# Nanobody replacements against a DUF2007 domain-containing protein

The target was a DUF2007 domain-containing protein from Bacteroidota.

Target sequence: MNADLVHVYSAGKTYLAELIRQMLADHEIPSFIVNKQDSVYMFGDIELFVHRDHVIRAKKLIREFEEH

Starting nanobody, numbered sequentially along the chain: QVQLVESGGGLVQPGGSLRLSCAASGFTFSRSVMNWVRQPPGKGLEWVSAITGRGGPTYYADSVEGRFTIIRDNDKKMVYLQMTSLKTEDTAVYYCARVIFNRGSETLTGDDPEGQGTQVTVSS

Computed backbone of the complex, before any changes:
């Protein structure tokens, strides 16, 4: 696991994670999706990570996106 | 109560165009982020495009950017997907869906697609 990558958001479905990733990319913030659905109980989140230099901007953009 | 009804699919040749429609009811449409998602044969759901409720930004998957345009009409509670330059890999059942946020948990959840979808088949 890359120590420079920081979790910024979770999604319940893969396609929703892809939406947030594209929104961040449109603002010049690369992000990475990690699927943690490896439990036999069919439990898990899809996690988004960004480089530590982008964390504050990414979280602000996500919060603003949620307010729409 | 919530209803999303997709239409406008069909059989087209590569390079062709289609416009998909989604009629919405049972929720506050103008405040909802709306998506198009698709399910190619034998695969899971793939995100295509989204549009915010205030007529703000639109977003596109890399695979469709420049070819597809998402449009909304809040008065008619409609979402559209204008598709051009269609490719065989665009073959799928297309669904519209709303985004549901779980505030306070840093988690995004959405409804599964609720409609029957509309089939788009791109074939020579």
């Amino acid at each position: 696991m890359n120590a420079d990558l920081v979790h910024v958001y979770s999604a319940g479905k893969t396609y929703l994670a892809e939406l947030i990733r594209q929104m961040l990319a449109d603002h010049e913030i690369p992000s990475f999706i990690v699927n943690k659905q490896d439990s036999v109980y069919m439990f898990g989140d899809i996690e988004l990570f960004v480089h530590r230099d982008h964390v504050i901007r990414a979280k602000k953009l996500i919060r603003e996106f949620e307010e729409h | 109560q919530v209803q999303l009804v997709e239409s406008g699919g069909g059989l087209v040749q590569p390079g062709g165009s289609l416009r998909l429609s989604c009629a919405a009811s049972g929720f506050t449409f103008s405040r909802s982020v709306m998506n198009w998602v698709r399910q190619p044969p034998g695969k899971g759901l793939e995100w295509v495009s989204a549009i915010t409720g205030r007529g703000g930004p639109t977003y596109y998957a890399d695979s469709v950017e420049g070819r597809f345009t998402i449009i909304r009409d809040n008065d008619k509670k409609m979402v559209y997907l204008q598709m051009t330059s269609l490719k065989t890999e665009d073959t799928a059942v297309y669904y519209c869906a709303r985004v549901i946020f779980n505030r306070g948990s840093e988690t995004l959840t959405g409804d599964d697609p609720e409609g029957q979808g509309t089939q788009v088949t791109v074939s020579s």

Every structure here, and every gain, loss or tie, was estimated by computation rather than measured.

## 1. E106->D

With E106->D in the binder, the complex was predicted to form about as readily as before. This replacement shortened an acidic side chain in CDR3, the third binding loop. Neither version could be placed reliably on the target, so we had no contacts to compare, and the starting design remained the parent, our best so far.

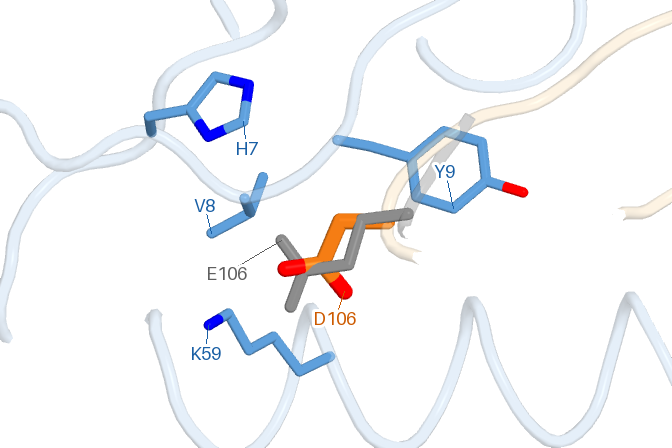
E106->D is shown near target H7, V8, Y9 and K59, with the old side chain gray, the new one orange and target residues blue. These views use one predicted model apiece and draw its polar contacts as dashes; only those that persist from model to model count as bonds in the text.

## 2. R31->L

In this model, R31->L appeared to leave the nanobody worse at binding the target. A positive charge in CDR1 gave way to a hydrophobic group, but without a trustworthy pose for either design, the cause stayed unclear. We kept the parent.

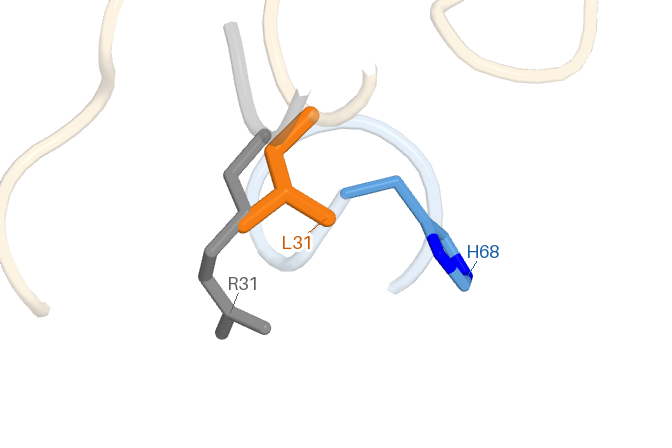
R31->L is shown with target H68.

## 3. Y59->I + T107->Q + T109->F

Introducing Y59->I + T107->Q + T109->F lowered the predicted affinity. The binder lost an aromatic ring at the end of CDR2 and gained larger side chains in CDR3. Its placement remained uncertain, and no single replacement could be blamed. None was carried forward.

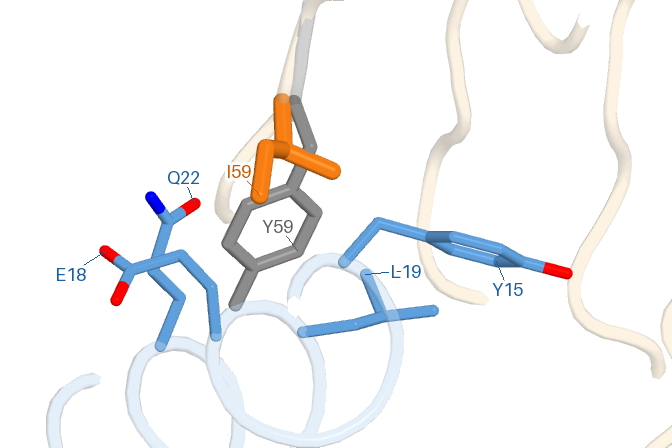
Y59->I is shown with target Y15, E18, L19 and Q22, the old binder laid onto the new pose.

## 4. Y59->W

For Y59->W, the model expected binding to fall. This time the position stayed aromatic, with a larger ring system. Again there was no dependable interface to explain the result, and the parent kept its tyrosine.

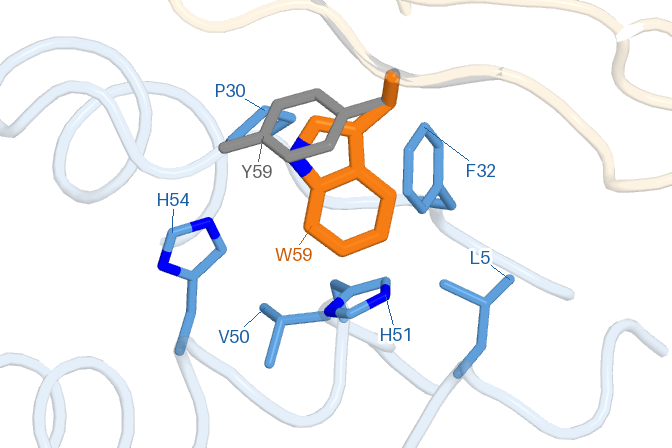
Y59->W is shown with target L5, P30, F32, V50, H51 and H54, the old binder superimposed on the new pose.

## 5. T52->Y

Our calculations indicated that T52->Y disfavored complex formation. A small CDR2 side chain became a bulky aromatic one, but with both poses in doubt, we could not tell whether size was the trouble. The starting design was still the parent.

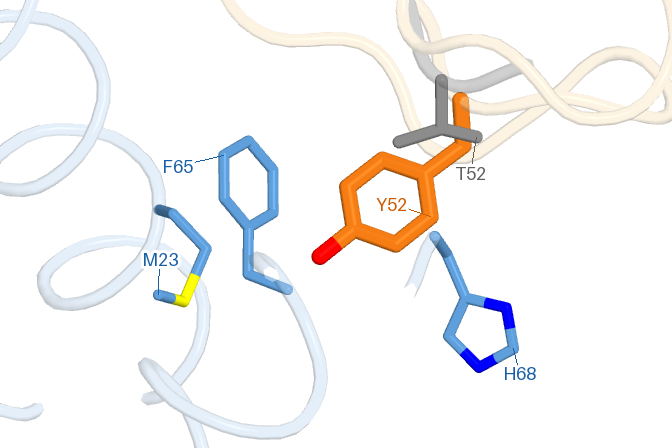
T52->Y is shown with target M23, F65 and H68.

## 6. L108->I

Once the binder carried L108->I, the complex was predicted to form more readily, and a well-defined pose emerged. In CDR3, I108 nestled against target Y9, A11, L16 and I20, while its backbone hydrogen-bonded to the backbones of target S10 and G12.

Isoleucine matches leucine in size but branches closer to the main chain and tends to favor extended conformations. It may therefore have suited both the backbone pairing and this hydrophobic patch between the target's strand and helix. This mutant became the parent.

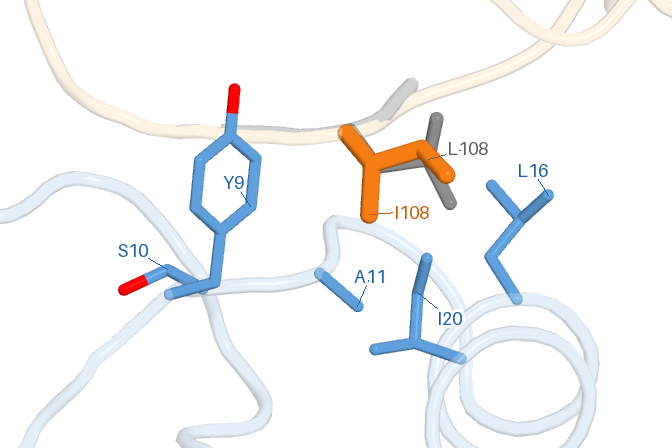
L108->I is shown with target Y9, S10, A11, L16 and I20.

## 7. V33->Y + T107->V + T109->I

In this model, V33->Y + T107->V + T109->I appeared to make binding far worse. In the parent, binder V33 rested on target F65, T107 grazed target Y9, S10 and G12, and T109 grazed G12 and L16. The mutant had no reliable pose. Tyrosine may have crowded F65, or the loop may have needed its threonines, but we could not separate these effects. The parent stayed.

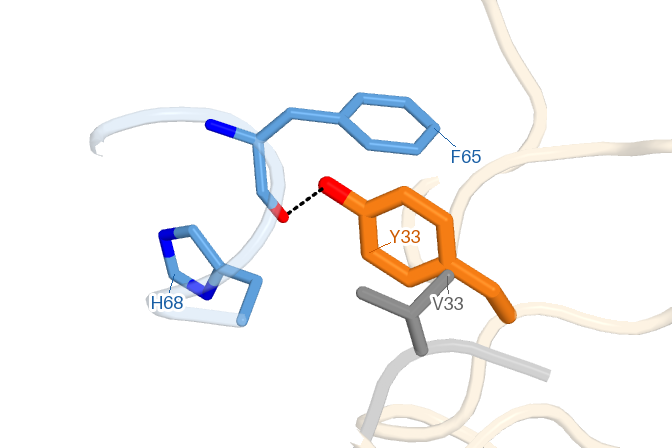
V33->Y is shown with target F65 and H68.

## 8. T109->Y

Introducing T109->Y reduced the binder's predicted affinity. The threonine had only brushed target G12 and L16, yet with tyrosine the model could no longer settle on a pose. Such light contacts did little to explain the loss, and we kept the parent.

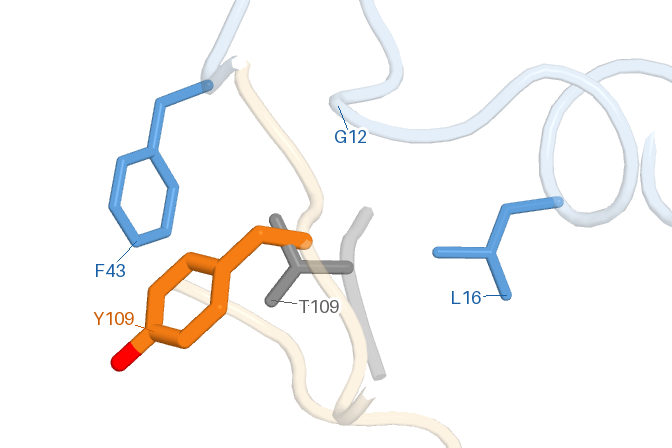
T109->Y is shown with target G12, L16 and F43.

## 9. V33->I + E106->R + T109->Y

For V33->I + E106->R + T109->Y, the model expected binding to hold. Binder I33 lay against target F65, as valine had. R106 preserved the contact with target Y9 and the backbone bond to S10, but traded a salt bridge with K59 for neighboring positive charges. Y109 now leaned on target G12, so tyrosine here was compatible with a defined pose in this company.

Elsewhere, binder Y59 gained target L19 and binder T107 gained A11, while binder T52 left F65 and binder R103 moved away from the like-charged R63. Gains and losses may have cancelled. The parent was unchanged.

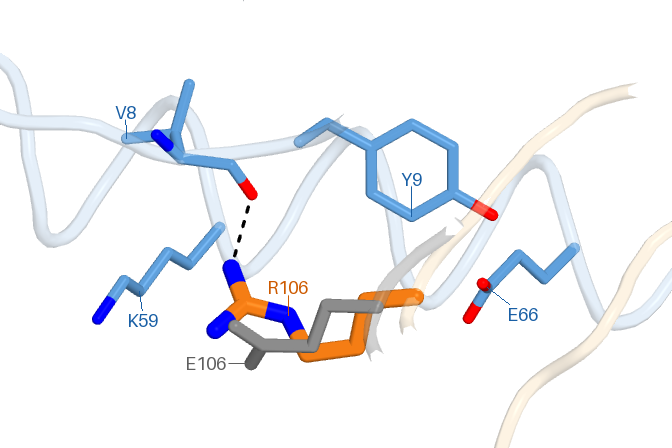
E106->R is shown with target V8, Y9, K59 and E66.

## 10. G53->R

Our calculations indicated that G53->R strongly favored complex formation. This CDR2 glycine had made a backbone-to-backbone hydrogen bond with target H68. Arginine instead packed against H68 and hydrogen-bonded to the backbone of target E66. Binder D111 also gained a backbone hydrogen bond to target Y15.

The C-terminal end of a helix exposes carbonyl oxygens, which plausibly made a long, positive hydrogen-bond donor a good match here. This mutant became the parent.

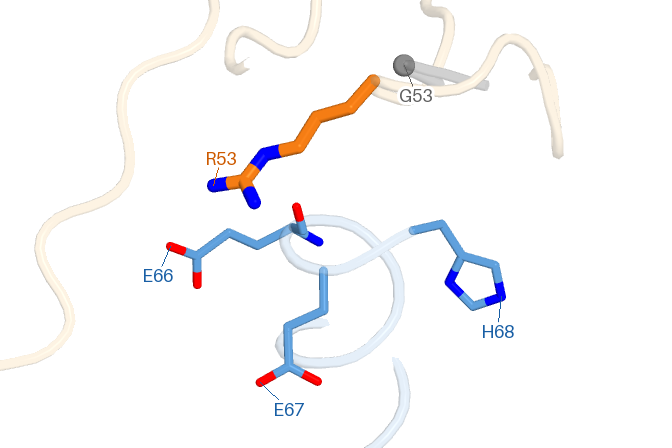
G53->R is shown with target E66, E67 and H68.

## 11. G56->R + G104->A + E106->R

With G56->R + G104->A + E106->R, the complex was expected to form more readily. Binder positions 56 and 104 made no lasting target contact afterward, although G56 had skimmed target H68. R106 retained its contacts with target Y9 and S10 and added a hydrogen bond to the backbone of V8, while giving up the K59 salt bridge for a like-charge encounter.

Binder R53 gained a hydrogen bond to the backbone of target H68, and binder Y59 exchanged target D26 for L19. Binder V33 and R54 lost their packing on F65 and H68, respectively. The new hydrogen bonds may have outweighed the losses, but no replacement could take sole credit. All three entered the parent.

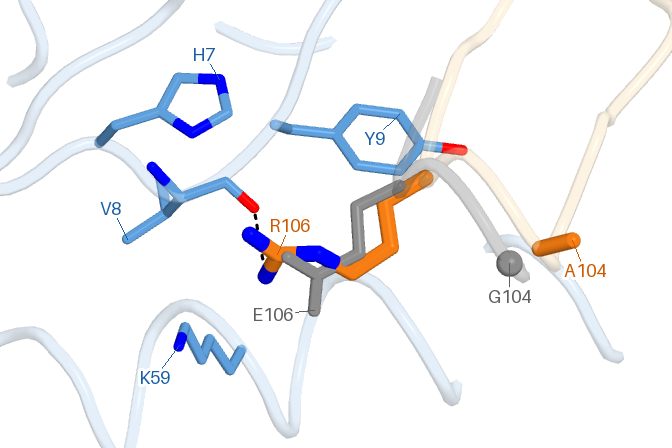
E106->R and G104->A are shown with target H7, V8, Y9 and K59.

## 12. R31->D

In this model, R31->D appeared to leave the nanobody no better or worse at binding. Neither side chain engaged the target steadily, which probably explained why reversing the charge mattered so little. Binder T52 lost its contact with target F65 at no evident cost. We retained R31.

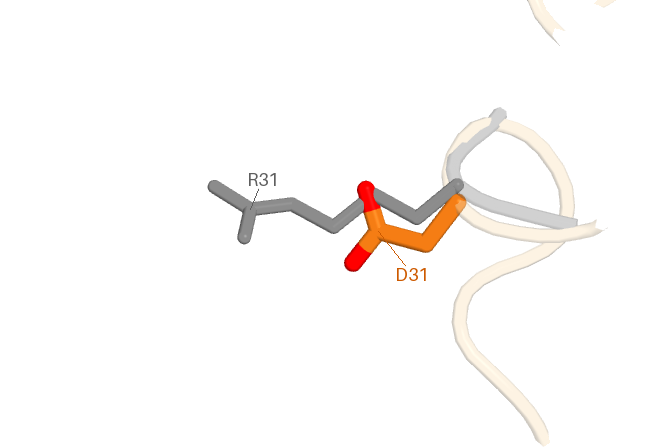
R31->D is shown with no target residue near enough to draw.

## 13. F101->P

Introducing F101->P sharply lowered the predicted affinity. In CDR3, F101 had lain against target F65 and E66, and the mutant could not be positioned with confidence. Proline both removed the aromatic surface and constrained the backbone, and either could have been responsible. The parent kept F101.

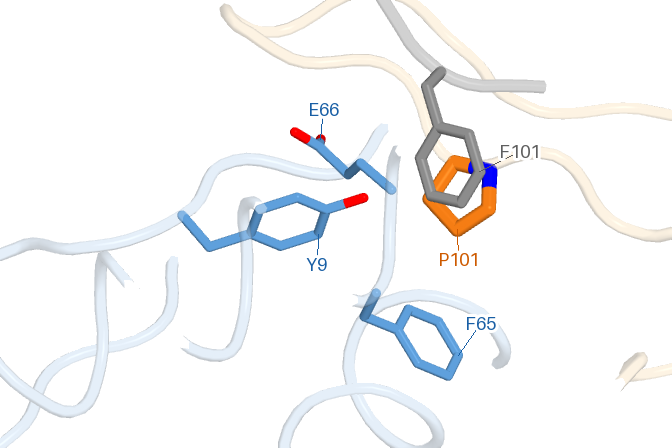
F101->P is shown with target Y9, F65 and E66.

## 14. D112->W

For D112->W, the model expected binding to fall steeply. Binder D112, late in CDR3, had formed a salt bridge with target K13, whereas tryptophan hardly reached that lysine. The likely lesson was that a large neutral ring could not stand in for the charge pair. We kept the aspartate.

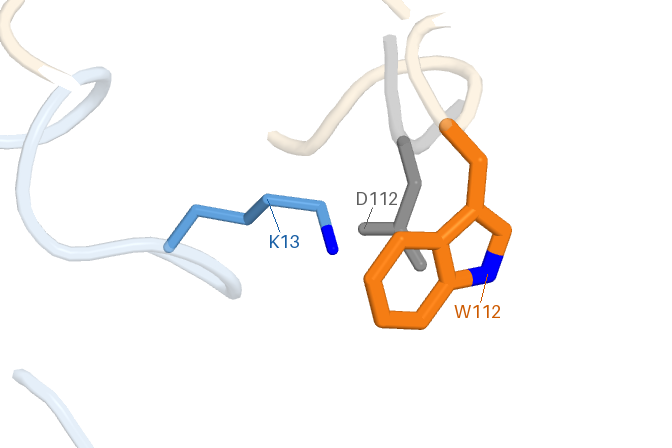
D112->W is shown with target K13.

## 15. G110->K

Our calculations indicated that G110->K strongly disfavored complex formation. The glycine had made glancing contact with target K13 and L16, and with lysine the pose became uncertain. Added bulk, repulsion from K13 or the loss of glycine's backbone freedom could each have contributed. The parent stood.

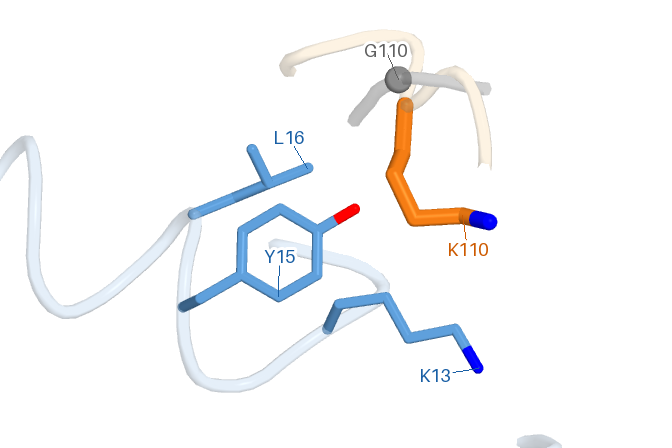
G110->K is shown with target K13, Y15 and L16.

## 16. R106->Y

When the binder took on R106->Y, the complex was predicted to form less readily. Tyrosine maintained the packing on target Y9 and the backbone bond to S10, and it removed the like charge beside K59, but the hydrogen bond to V8 disappeared.

Binder R53 also lost its hydrogen bonds to target H68, and binder Y59 swapped target L19 for D26. New contacts from binder V33 to F65 and from the R54 backbone to H68 apparently did not compensate. Bonding to the target's backbone may have mattered more than relieving the repulsion. R106 stayed.

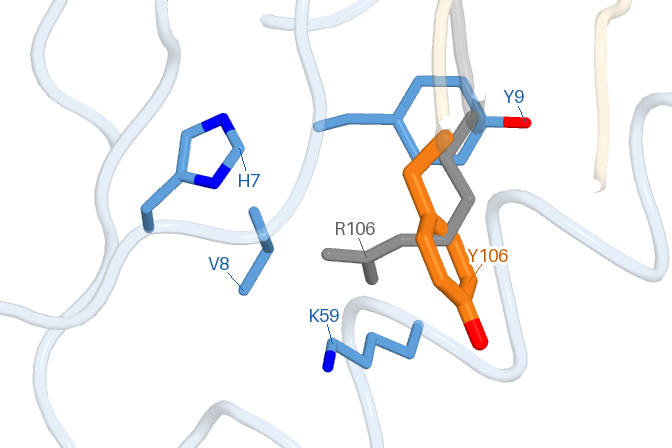
R106->Y is shown with target H7, V8, Y9 and K59.

## 17. P57->K

In this model, P57->K appeared to weaken binding. Both residues packed against target H68, but their CDR2 neighbors rearranged. Binder R53 lost its packing and hydrogen bonds with H68, binder R54 took up contact there, and binder V33 returned to target F65. Proline may have held the loop in a shape that suited R53. We kept the parent.

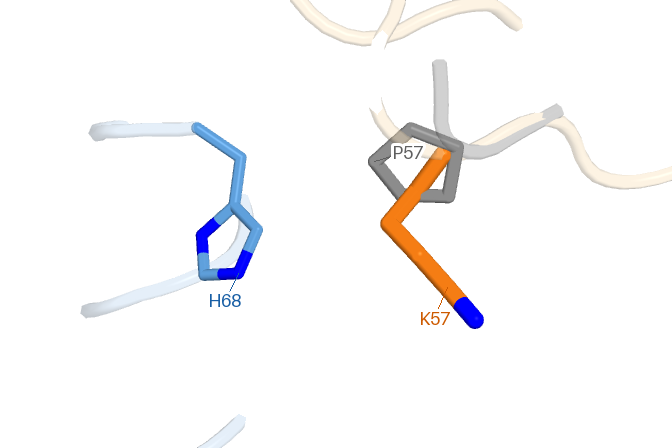
P57->K is shown with target H68.

## What the predictions favored

The best design was mutant 11, which carried G53->R + G56->R + G104->A + E106->R + L108->I. It had a confidently modelled interface and was predicted to bind far better than the start.

Final sequence: QVQLVESGGGLVQPGGSLRLSCAASGFTFSRSVMNWVRQPPGKGLEWVSAITRRGRPTYYADSVEGRFTIIRDNDKKMVYLQMTSLKTEDTAVYYCARVIFNRASRTITGDDPEGQGTQVTVSS

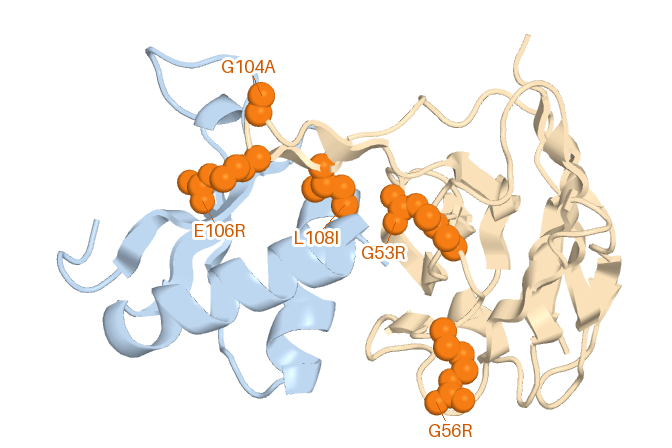
The final complex is shown with the target pale blue, the binder pale orange and side chains that differ from the start as orange spheres.

Along the target's strand, the predictions favored a CDR3 that paired its backbone with S10 and G12. At binder 108 they preferred isoleucine to leucine, set against target Y9, A11, L16 and I20. At 106, arginine reaching the backbone of target V8 did better than tyrosine, although its advantage over glutamate was never isolated.

At the target's C-terminal end, they favored a long hydrogen-bond donor, arginine, at binder 53, with proline at 57 against H68 and an aromatic ring at 101 against F65 and E66. They also favored an acid at binder 112, opposite target K13. Binder V37, L45, W47, A50 and Y59 covered the target helix from Y15 to M23 with hydrophobic and aromatic side chains, though only position 59 was varied, and only before a pose had emerged.

The predictions argued most strongly against proline at binder 101, lysine in place of glycine at 110, tryptophan at 112 and the combination V33->Y + T107->V + T109->I. Added positive charge was no general remedy, since lysine did poorly at both 57 and 110. It looked most useful where an arginine could reach the target's backbone.